# Binding an acyl carrier protein, side chain by side chain

A serine flanked by an aspartate and a leucine is the landmark of this site on an acyl carrier protein from Streptomycetaceae. In this family, the serine of that motif normally carries the phosphopantetheine arm that holds acyl chains.

Target sequence: MERVYTHLVTLLGDKFEVAPELIRPDTTLGELDLDSLAVVELYVTLQEEWGVPLDDSAATAELTVDEVARSVAGLLAANGTPGDAAP

Starting minibinder, 79 residues: SPRTRRQRRALLRILGLAREILAAAPGLSPATIEGMFRAAFRDFRRIGKRVRSPALHREYQRMKREIRALHRRFVAMLQ

The predicted pose of the binder on its target:
């Protein structure tokens, strides 16, 4: 299990009061009852905790938990490239 | 403290903006209004994360609940 995915499931349980046993990779944010502002809060929290420029403007309730995790992981991989660390 | 006063002013400004966004909703597209709510809430949440004063943190949580209520009123207008 990806480190980002595990963190995301924990975050949803702890901060968004989602029952973690209901979460699967293909579960959508809408299925977890997250409204538009909850999605913004989730994305801002992930941006801050992972230090990545996650774009909340395109985020919707139709995204799956796995898709969110992959977006964060993709940005982390990009930040690990030496050329990407330039100011 | 000066920092706490600046934070309170910024939070109050965004709450005021959220009220204006709701008031403007009948004259603009729903997508535009939704984008304005999301942007305002993003800024509000980022300030709130940096709040260290316990008293201001309680005010922040109350204001956060009010912004979410304003947004729910907007969503209700669409139905």
């Amino acid at each position: 299990m990806e480190r980002v995915y595990t963190h995301l499931v924990t975050l949803l349980g702890d901060k968004f009061e989602v029952a973690p046993e209901l979460i699967r990779p293909d579960t959508t944010l809408g299925e977890l009852d997250l409204d538009s502002l909850a999605v913004v809060e989730l994305y801002v929290t992930l941006q801050e905790e992972w230090g990545v420029p996650l774009d909340d403007s395109a985020a919707t309730a139709e995204l799956t938990v796995d898709e969110v995790a992959r977006s964060v992981a993709g940005l982390l991989a990009a930040n690990g490239t030496p050329g990407d660390a330039a100011p | 403290s000066p920092r706490t006063r600046r934070q309170r002013r910024a939070l109050l400004r965004i709450l005021g903006l959220a009220r204006e966004i709701l008031a403007a909703a009948p004259g603009l597209s729903p997508a535009t209004i939704e984008g304005m709510f999301r942007a305002a809430f993003r800024d509000f949440r980022r300030i709130g994360k940096r709040v260290r004063s316990p008293a201001l943190h309680r005010e922040y949580q109350r204001m956060k609940r009010e912004i979410r209520a304003l947004h729910r009123r907007f969503v209700a207008m669409l139905q």

The serine is target S36. Its helix displays the nonpolar L37, V40 and V44, with the acidic D35, E41, E48 and D56 around them. The binder faces this surface with its second and third helices.

All structures here are computed, and every verdict on binding is a prediction drawn from a modelled interface rather than a measurement. Each candidate is built on the current lead and compared with it, beginning with the starting design. Substitutions always refer to binder positions.

## 1. F to N at position 37

Changing F to N at position 37 is predicted to be very harmful. Binder F37 only grazes target L37, yet with asparagine the binder cannot be placed confidently on the target. So light a contact does not explain the loss, though the ring may support the binder's own fold.

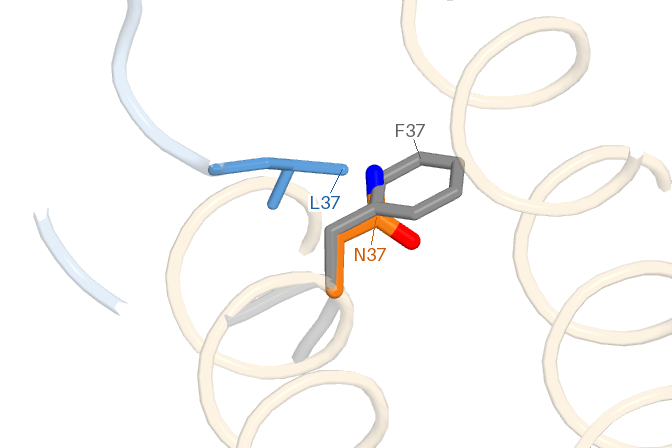
F to N at position 37, with the old side chain in gray, the new one in orange and target L37 in blue. These views use one predicted model apiece and draw its polar contacts as dashes; only those that persist from model to model count as bonds in the text.

## 2. R to V at position 46

With R to V at position 46, the candidate underperforms in silico. Binder R46 hydrogen bonds to target Q47, whereas the short, nonpolar valine makes no lasting contact. Binder F41 gains packing against target E41, but binder K49 loses its salt bridge to target E48. The polar losses probably outweigh the gain.

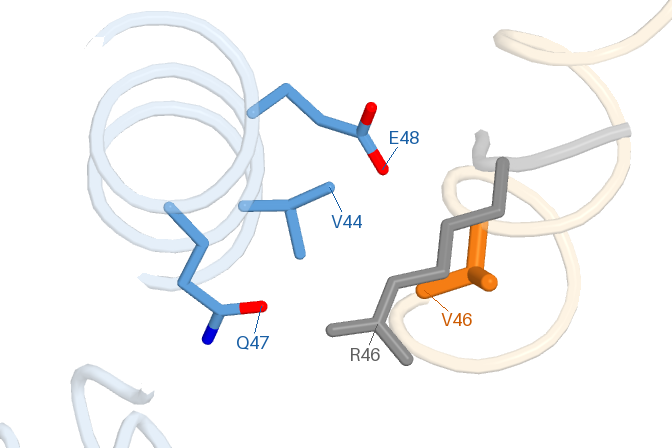
R to V at position 46, beside target V44, Q47 and E48.

## 3. R to I at position 38

Predicted binding is greatly reduced by R to I at position 38. The arginine hydrogen bonds to the backbone of target S36, D56 and A59 and to the S36 side chain, while resting against V40. Isoleucine merely leans on S36, and its hydrocarbon cannot donate hydrogen bonds. Binder F41 and H71 pick up contacts, but binder R46 releases target Q47 and binder R68 releases target D35.

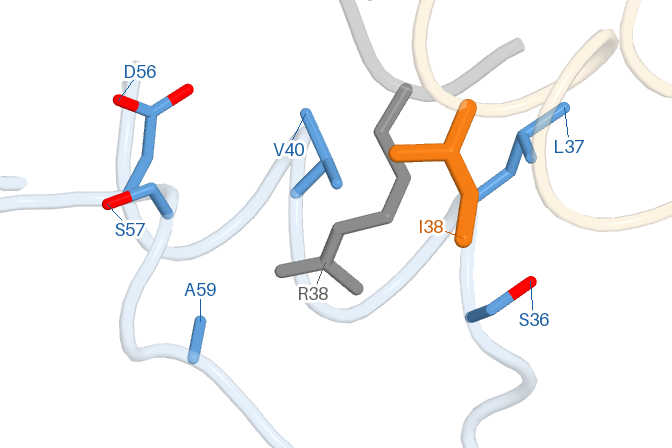
R to I at position 38, among target S36, V40, D56 and A59.

## 4. R to L at position 38

The candidate with R to L at position 38 is predicted to bind far worse, and no reliable arrangement of the complex emerges. Leucine could in principle cover target V40, but it offers nothing to backbone carbonyls. Nonpolar bulk alone appears insufficient here.

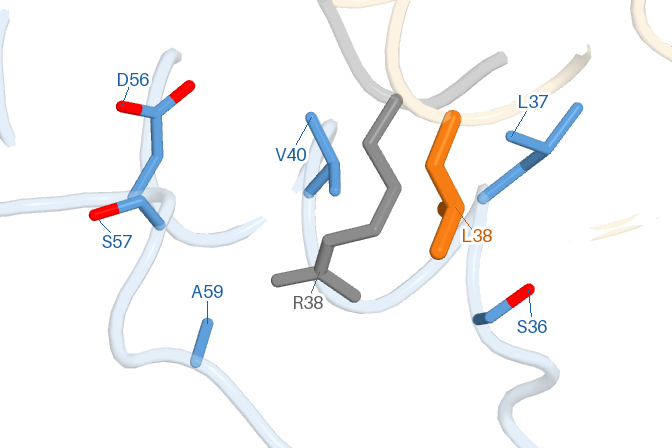
R to L at position 38, with target S36, V40, D56 and A59.

## 5. R to E at position 38

The modelled interface deteriorates sharply with R to E at position 38, leaving the binder's placement uncertain. Glutamate replaces a hydrogen bond donor with an acceptor and would bring negative charge near target D56. Both effects plausibly count against it.

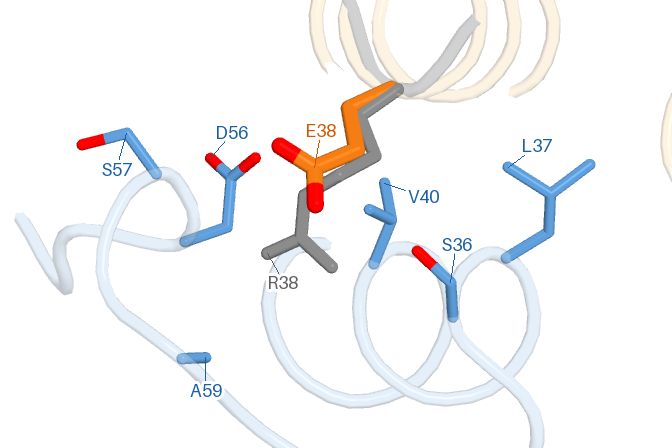
R to E at position 38, overlaid on the current lead's pose near target S36, D56 and A59.

## 6. R to K at position 45 and R to I at position 68

Together, R to K at position 45 and R to I at position 68 are predicted to be very harmful. In the current lead, R45 forms salt bridges with target E41 and E48, hydrogen bonds to T45 and lies against V44. Binder R68 pairs with target D35 and E41.

The candidate has no dependable bound model. Lysine keeps the charge but loses arginine's broad hydrogen bonding group, and isoleucine loses both, so either could be responsible.

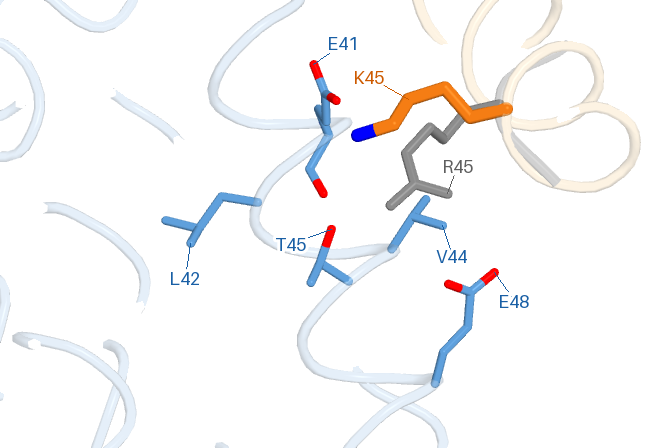
R to K at position 45, overlaid on the current lead's pose near target E41, V44, T45 and E48.

## 7. R to W at position 38 and K to H at position 64

Combining R to W at position 38 with K to H at position 64 greatly reduces predicted binding. The binder finds no convincing position. Tryptophan is unlikely to reproduce the hydrogen bonds of R38, and a mostly neutral histidine is a poor replacement for K64 in its salt bridge to target E41. The other results at position 38 suggest that tryptophan alone could do this much damage, so the cost of histidine is unknown.

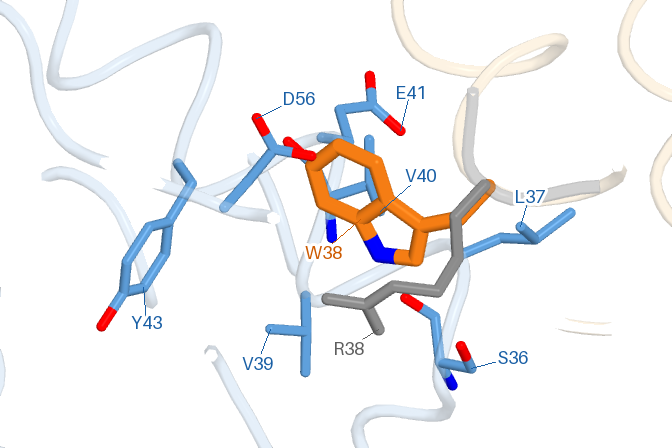
R to W at position 38, overlaid on the current lead's pose near target S36, V40, Y43 and D56.

## 8. R to Q at position 46

After R to Q at position 46, the design is predicted to bind worse. Glutamine can form hydrogen bonds, but here it misses target Q47 and only brushes V44 and E48. Binder R45 also loses its contacts with those residues, and binder R38 loses its bond to the backbone of target S36. In this setting, the arginine may help keep its neighbours seated.

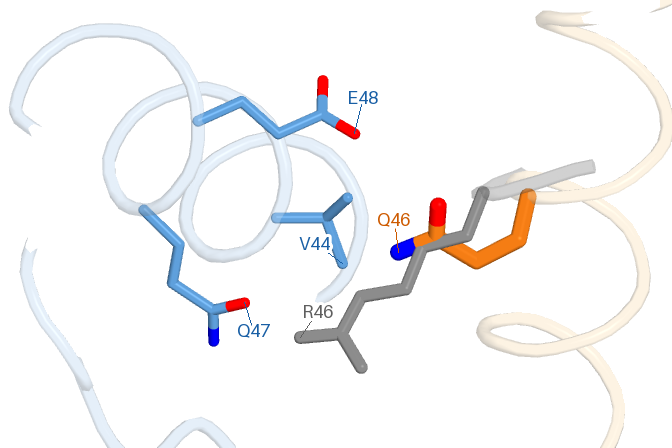
R to Q at position 46, facing target V44, Q47 and E48.

## 9. R to Q at position 38

The substitution of R to Q at position 38 underperforms badly in silico and yields no trustworthy complex. Glutamine is a donor, but it is neutral and shorter than arginine. It probably cannot span the gap between target S36 and the loop bearing D56 and A59.

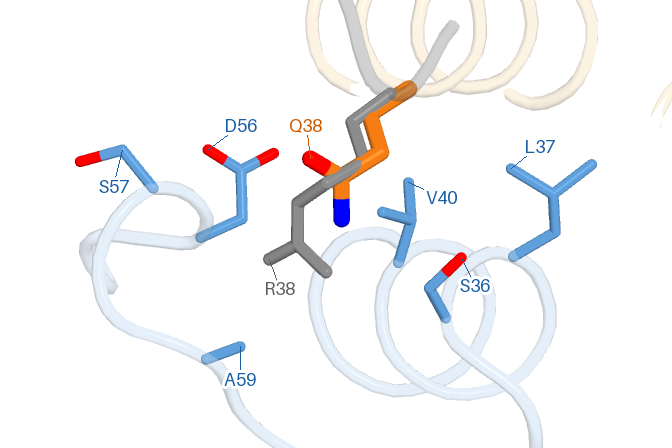
R to Q at position 38, shown with target S36, V40, D56 and A59.

## 10. F to V at position 41

Predicted binding falls steeply with F to V at position 41. Binder F41 covers target L37 and V40, the nonpolar centre of the site, and with valine the docking becomes uncertain. The smaller side chain likely leaves that patch underfilled, and its branching is also less suited to a helix.

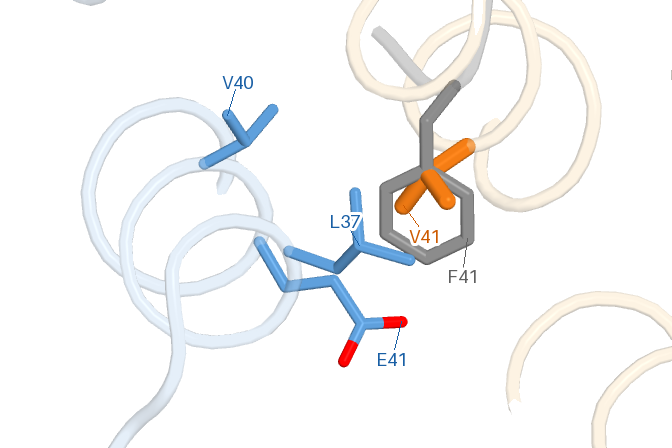
F to V at position 41, opposite target L37, V40 and E41.

## 11. F to L at position 41

Changing F to L at position 41 is predicted to be very harmful, with no well-defined binding mode. Leucine is hydrophobic and comfortable in a helix, so helix preference cannot explain both results at this position. The size and flat face of the ring against target L37 and V40 are the likelier requirement.

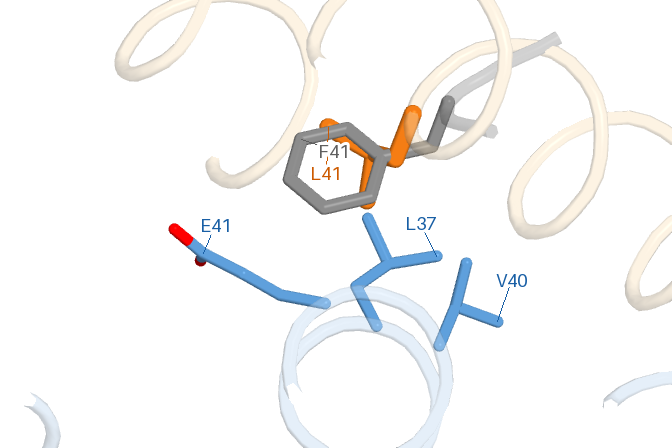
F to L at position 41, overlaid on the current lead's pose near target L37, V40 and E41.

## 12. R to S at position 46 and R to E at position 68

A candidate carrying R to S at position 46 and R to E at position 68 is predicted to bind far worse, and it cannot be docked reliably. Serine is probably too short to reach target Q47. Glutamate would face target D35 and E41, turning attraction into repulsion. Neither effect is isolated.

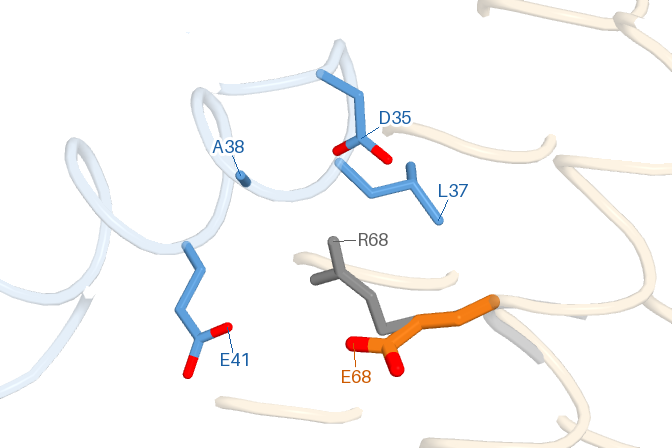
R to E at position 68, overlaid on the current lead's pose near target D35, L37, A38 and E41.

## 13. R to F at position 68 and H to Y at position 71

With R to F at position 68 and H to Y at position 71, the modelled interface deteriorates severely. The bound geometry is unresolved. Phenylalanine cannot form the salt bridges of R68 to target D35 and E41, and tyrosine may crowd the spot where H71 meets target L37. Their effects cannot be separated, and the starting design remains the current lead.

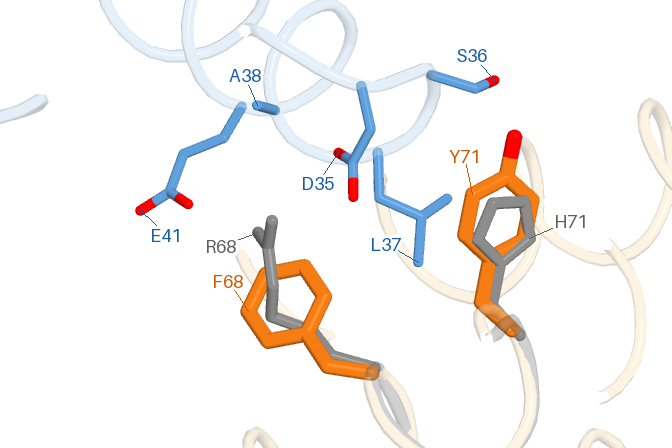
R to F at position 68 and H to Y at position 71, overlaid on the current lead's pose near target D35, S36, L37 and E41.

## 14. K to L at position 49

Predicted binding is greatly improved by K to L at position 49, and this candidate becomes the current lead. The lysine lies against target E48 and forms a salt bridge with it. Leucine keeps the packing and extends it to target V44. Meanwhile binder R50 takes up a salt bridge to E48, and binder R45 gives up its own.

The likely lesson is a division of labour: leucine covers nonpolar surface while a neighbour answers the charge.

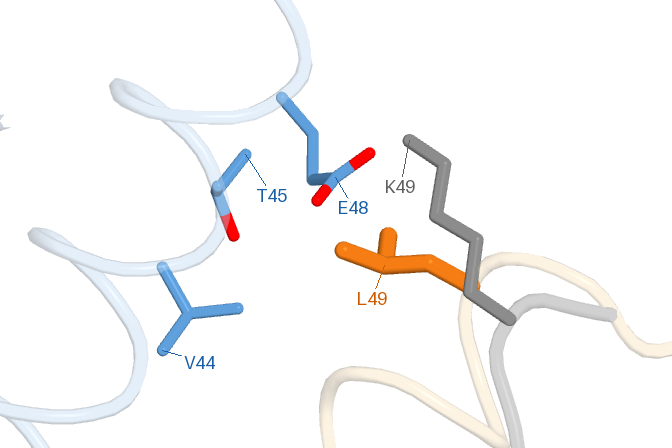
K to L at position 49, beside target V44, T45 and E48.

## 15. R to V at position 45 and R to E at position 46

The pairing of R to V at position 45 with R to E at position 46 outperforms the current lead in silico. Both substitutions are carried forward alongside L49.

Valine retains the packing of R45 against target E41 and V44, without the salt bridge to E41 or the hydrogen bond to T45. Binder K64 now packs against E41 as well as pairing with its charge. Binder E46 loses the hydrogen bond to target Q47 and only skims Q47 and V44.

Valine may complete a nonpolar strip between binder F41 and L49. However, neither substitution is tested alone, and the earlier changes at position 46 have different neighbours, so the credit belongs to the pair.

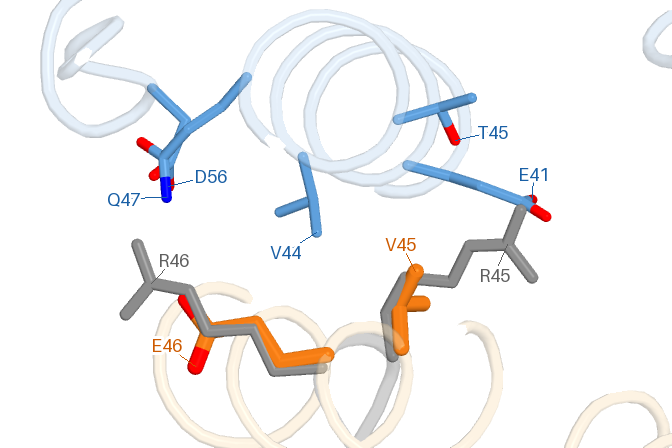
R to V at position 45 and R to E at position 46, with target E41, V44, T45 and Q47.

## 16. R to L at position 8 and R to K at position 50

Making R to L at position 8 and R to K at position 50 leaves predicted binding essentially unchanged, and neither is kept. Position 8, on the first helix, has no persistent target contact with either side chain. Binder K50 only glances off target E48, where R50 forms a salt bridge, which suggests that this bridge contributes little.

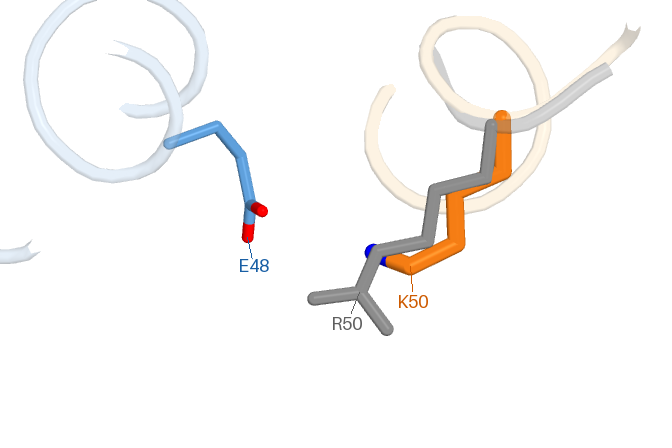
R to K at position 50, next to target E48.

## 17. R to Y at position 38

With R to Y at position 38, the candidate is predicted to bind worse, so the arginine stays. Tyrosine rests against target V40 and D56 and hydrogen bonds to D56 and the backbone of S57. It misses the arginine's bonds to target S36 and to the backbone of D56 and A59. Binder F41 also loses target V40, and binder R42 loses target V44. The ring seems to reach the loop at the expense of nearby packing.

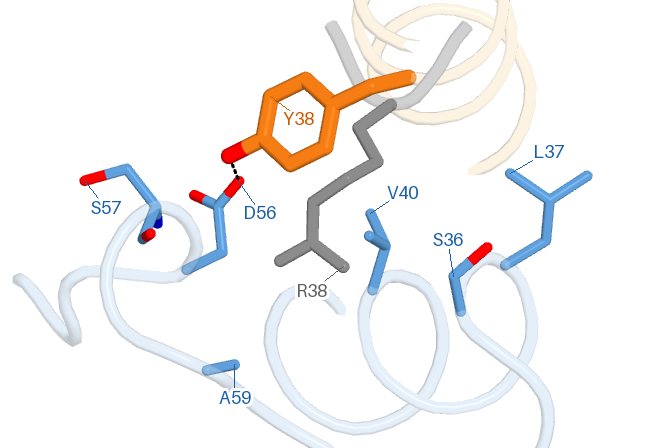
R to Y at position 38, among target S36, V40, D56 and S57.

## 18. R to Q at position 50 and R to E at position 73

The substitutions R to Q at position 50 and R to E at position 73 are together predicted to be harmless, but bring no clear gain and are not retained. Glutamine trades the salt bridge with target E48 for a faint contact. Position 73, on the third helix, does not steadily engage the target before or after. Again, the bridge from R50 looks dispensable.

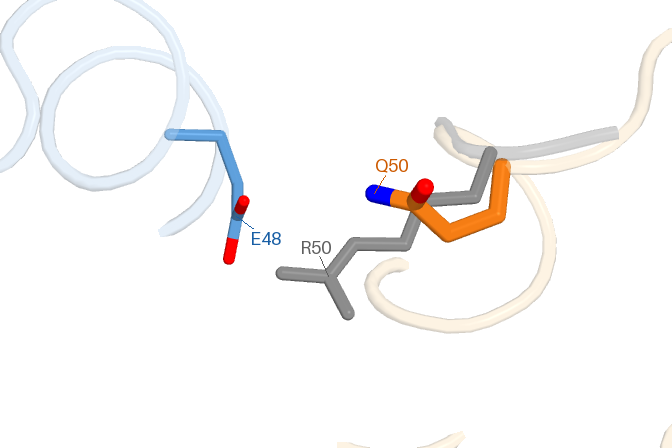
R to Q at position 50, next to target E48.

## What this target wants from a binder

The best design is candidate 15, which carries R to V at position 45, R to E at position 46 and K to L at position 49. Its interface is modelled with confidence, and it is predicted to bind far better than the start.

Final sequence: SPRTRRQRRALLRILGLAREILAAAPGLSPATIEGMFRAAFRDFVEIGLRVRSPALHREYQRMKREIRALHRRFVAMLQ

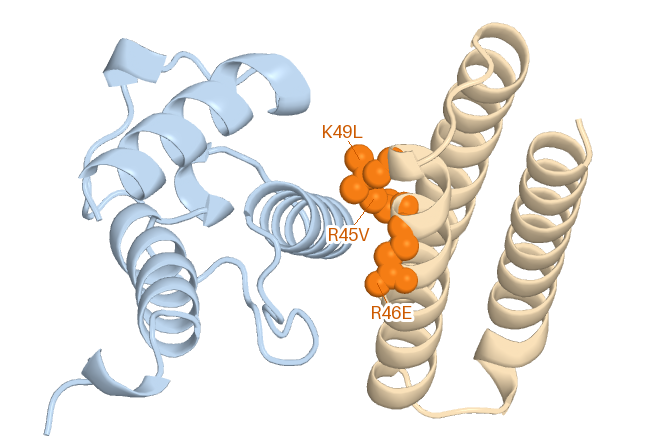
The final complex, with the target in pale blue, the binder in pale orange and the substituted V45, E46 and L49 as orange spheres.

The predictions favor arginine at binder position 38, where a long, positive hydrogen bond donor links target S36 to the backbone of D56 and A59. Every replacement tried, whether aliphatic, aromatic, polar or acidic, belongs to a candidate that underperforms in silico.

Along the target helix, they favor nonpolar cover. Phenylalanine at position 41 sits over target L37 and V40, and leucine at 49 meets target V44 and E48. Valine at 45 fits between them, although its support comes only in combination with glutamate at 46.

Around this strip, the final model pairs binder R42 with target D56, binder K64 with target E41 and binder R68 with target D35. Binder E34 hydrogen bonds to target S36, and binder H71 touches target L37. None of these is tested alone, but every candidate altering K64, R68 or H71 is predicted to bind far worse. Positions 8, 50 and 73 appear tolerant of the changes tried.

The predictions argue against replacing binder R38, shrinking F41, exchanging F37 for a small polar residue or removing the positive charges at 64 and 68. They do not favor charge everywhere on this acidic target: beside target V44, hydrophobic packing is predicted to serve better than another salt bridge.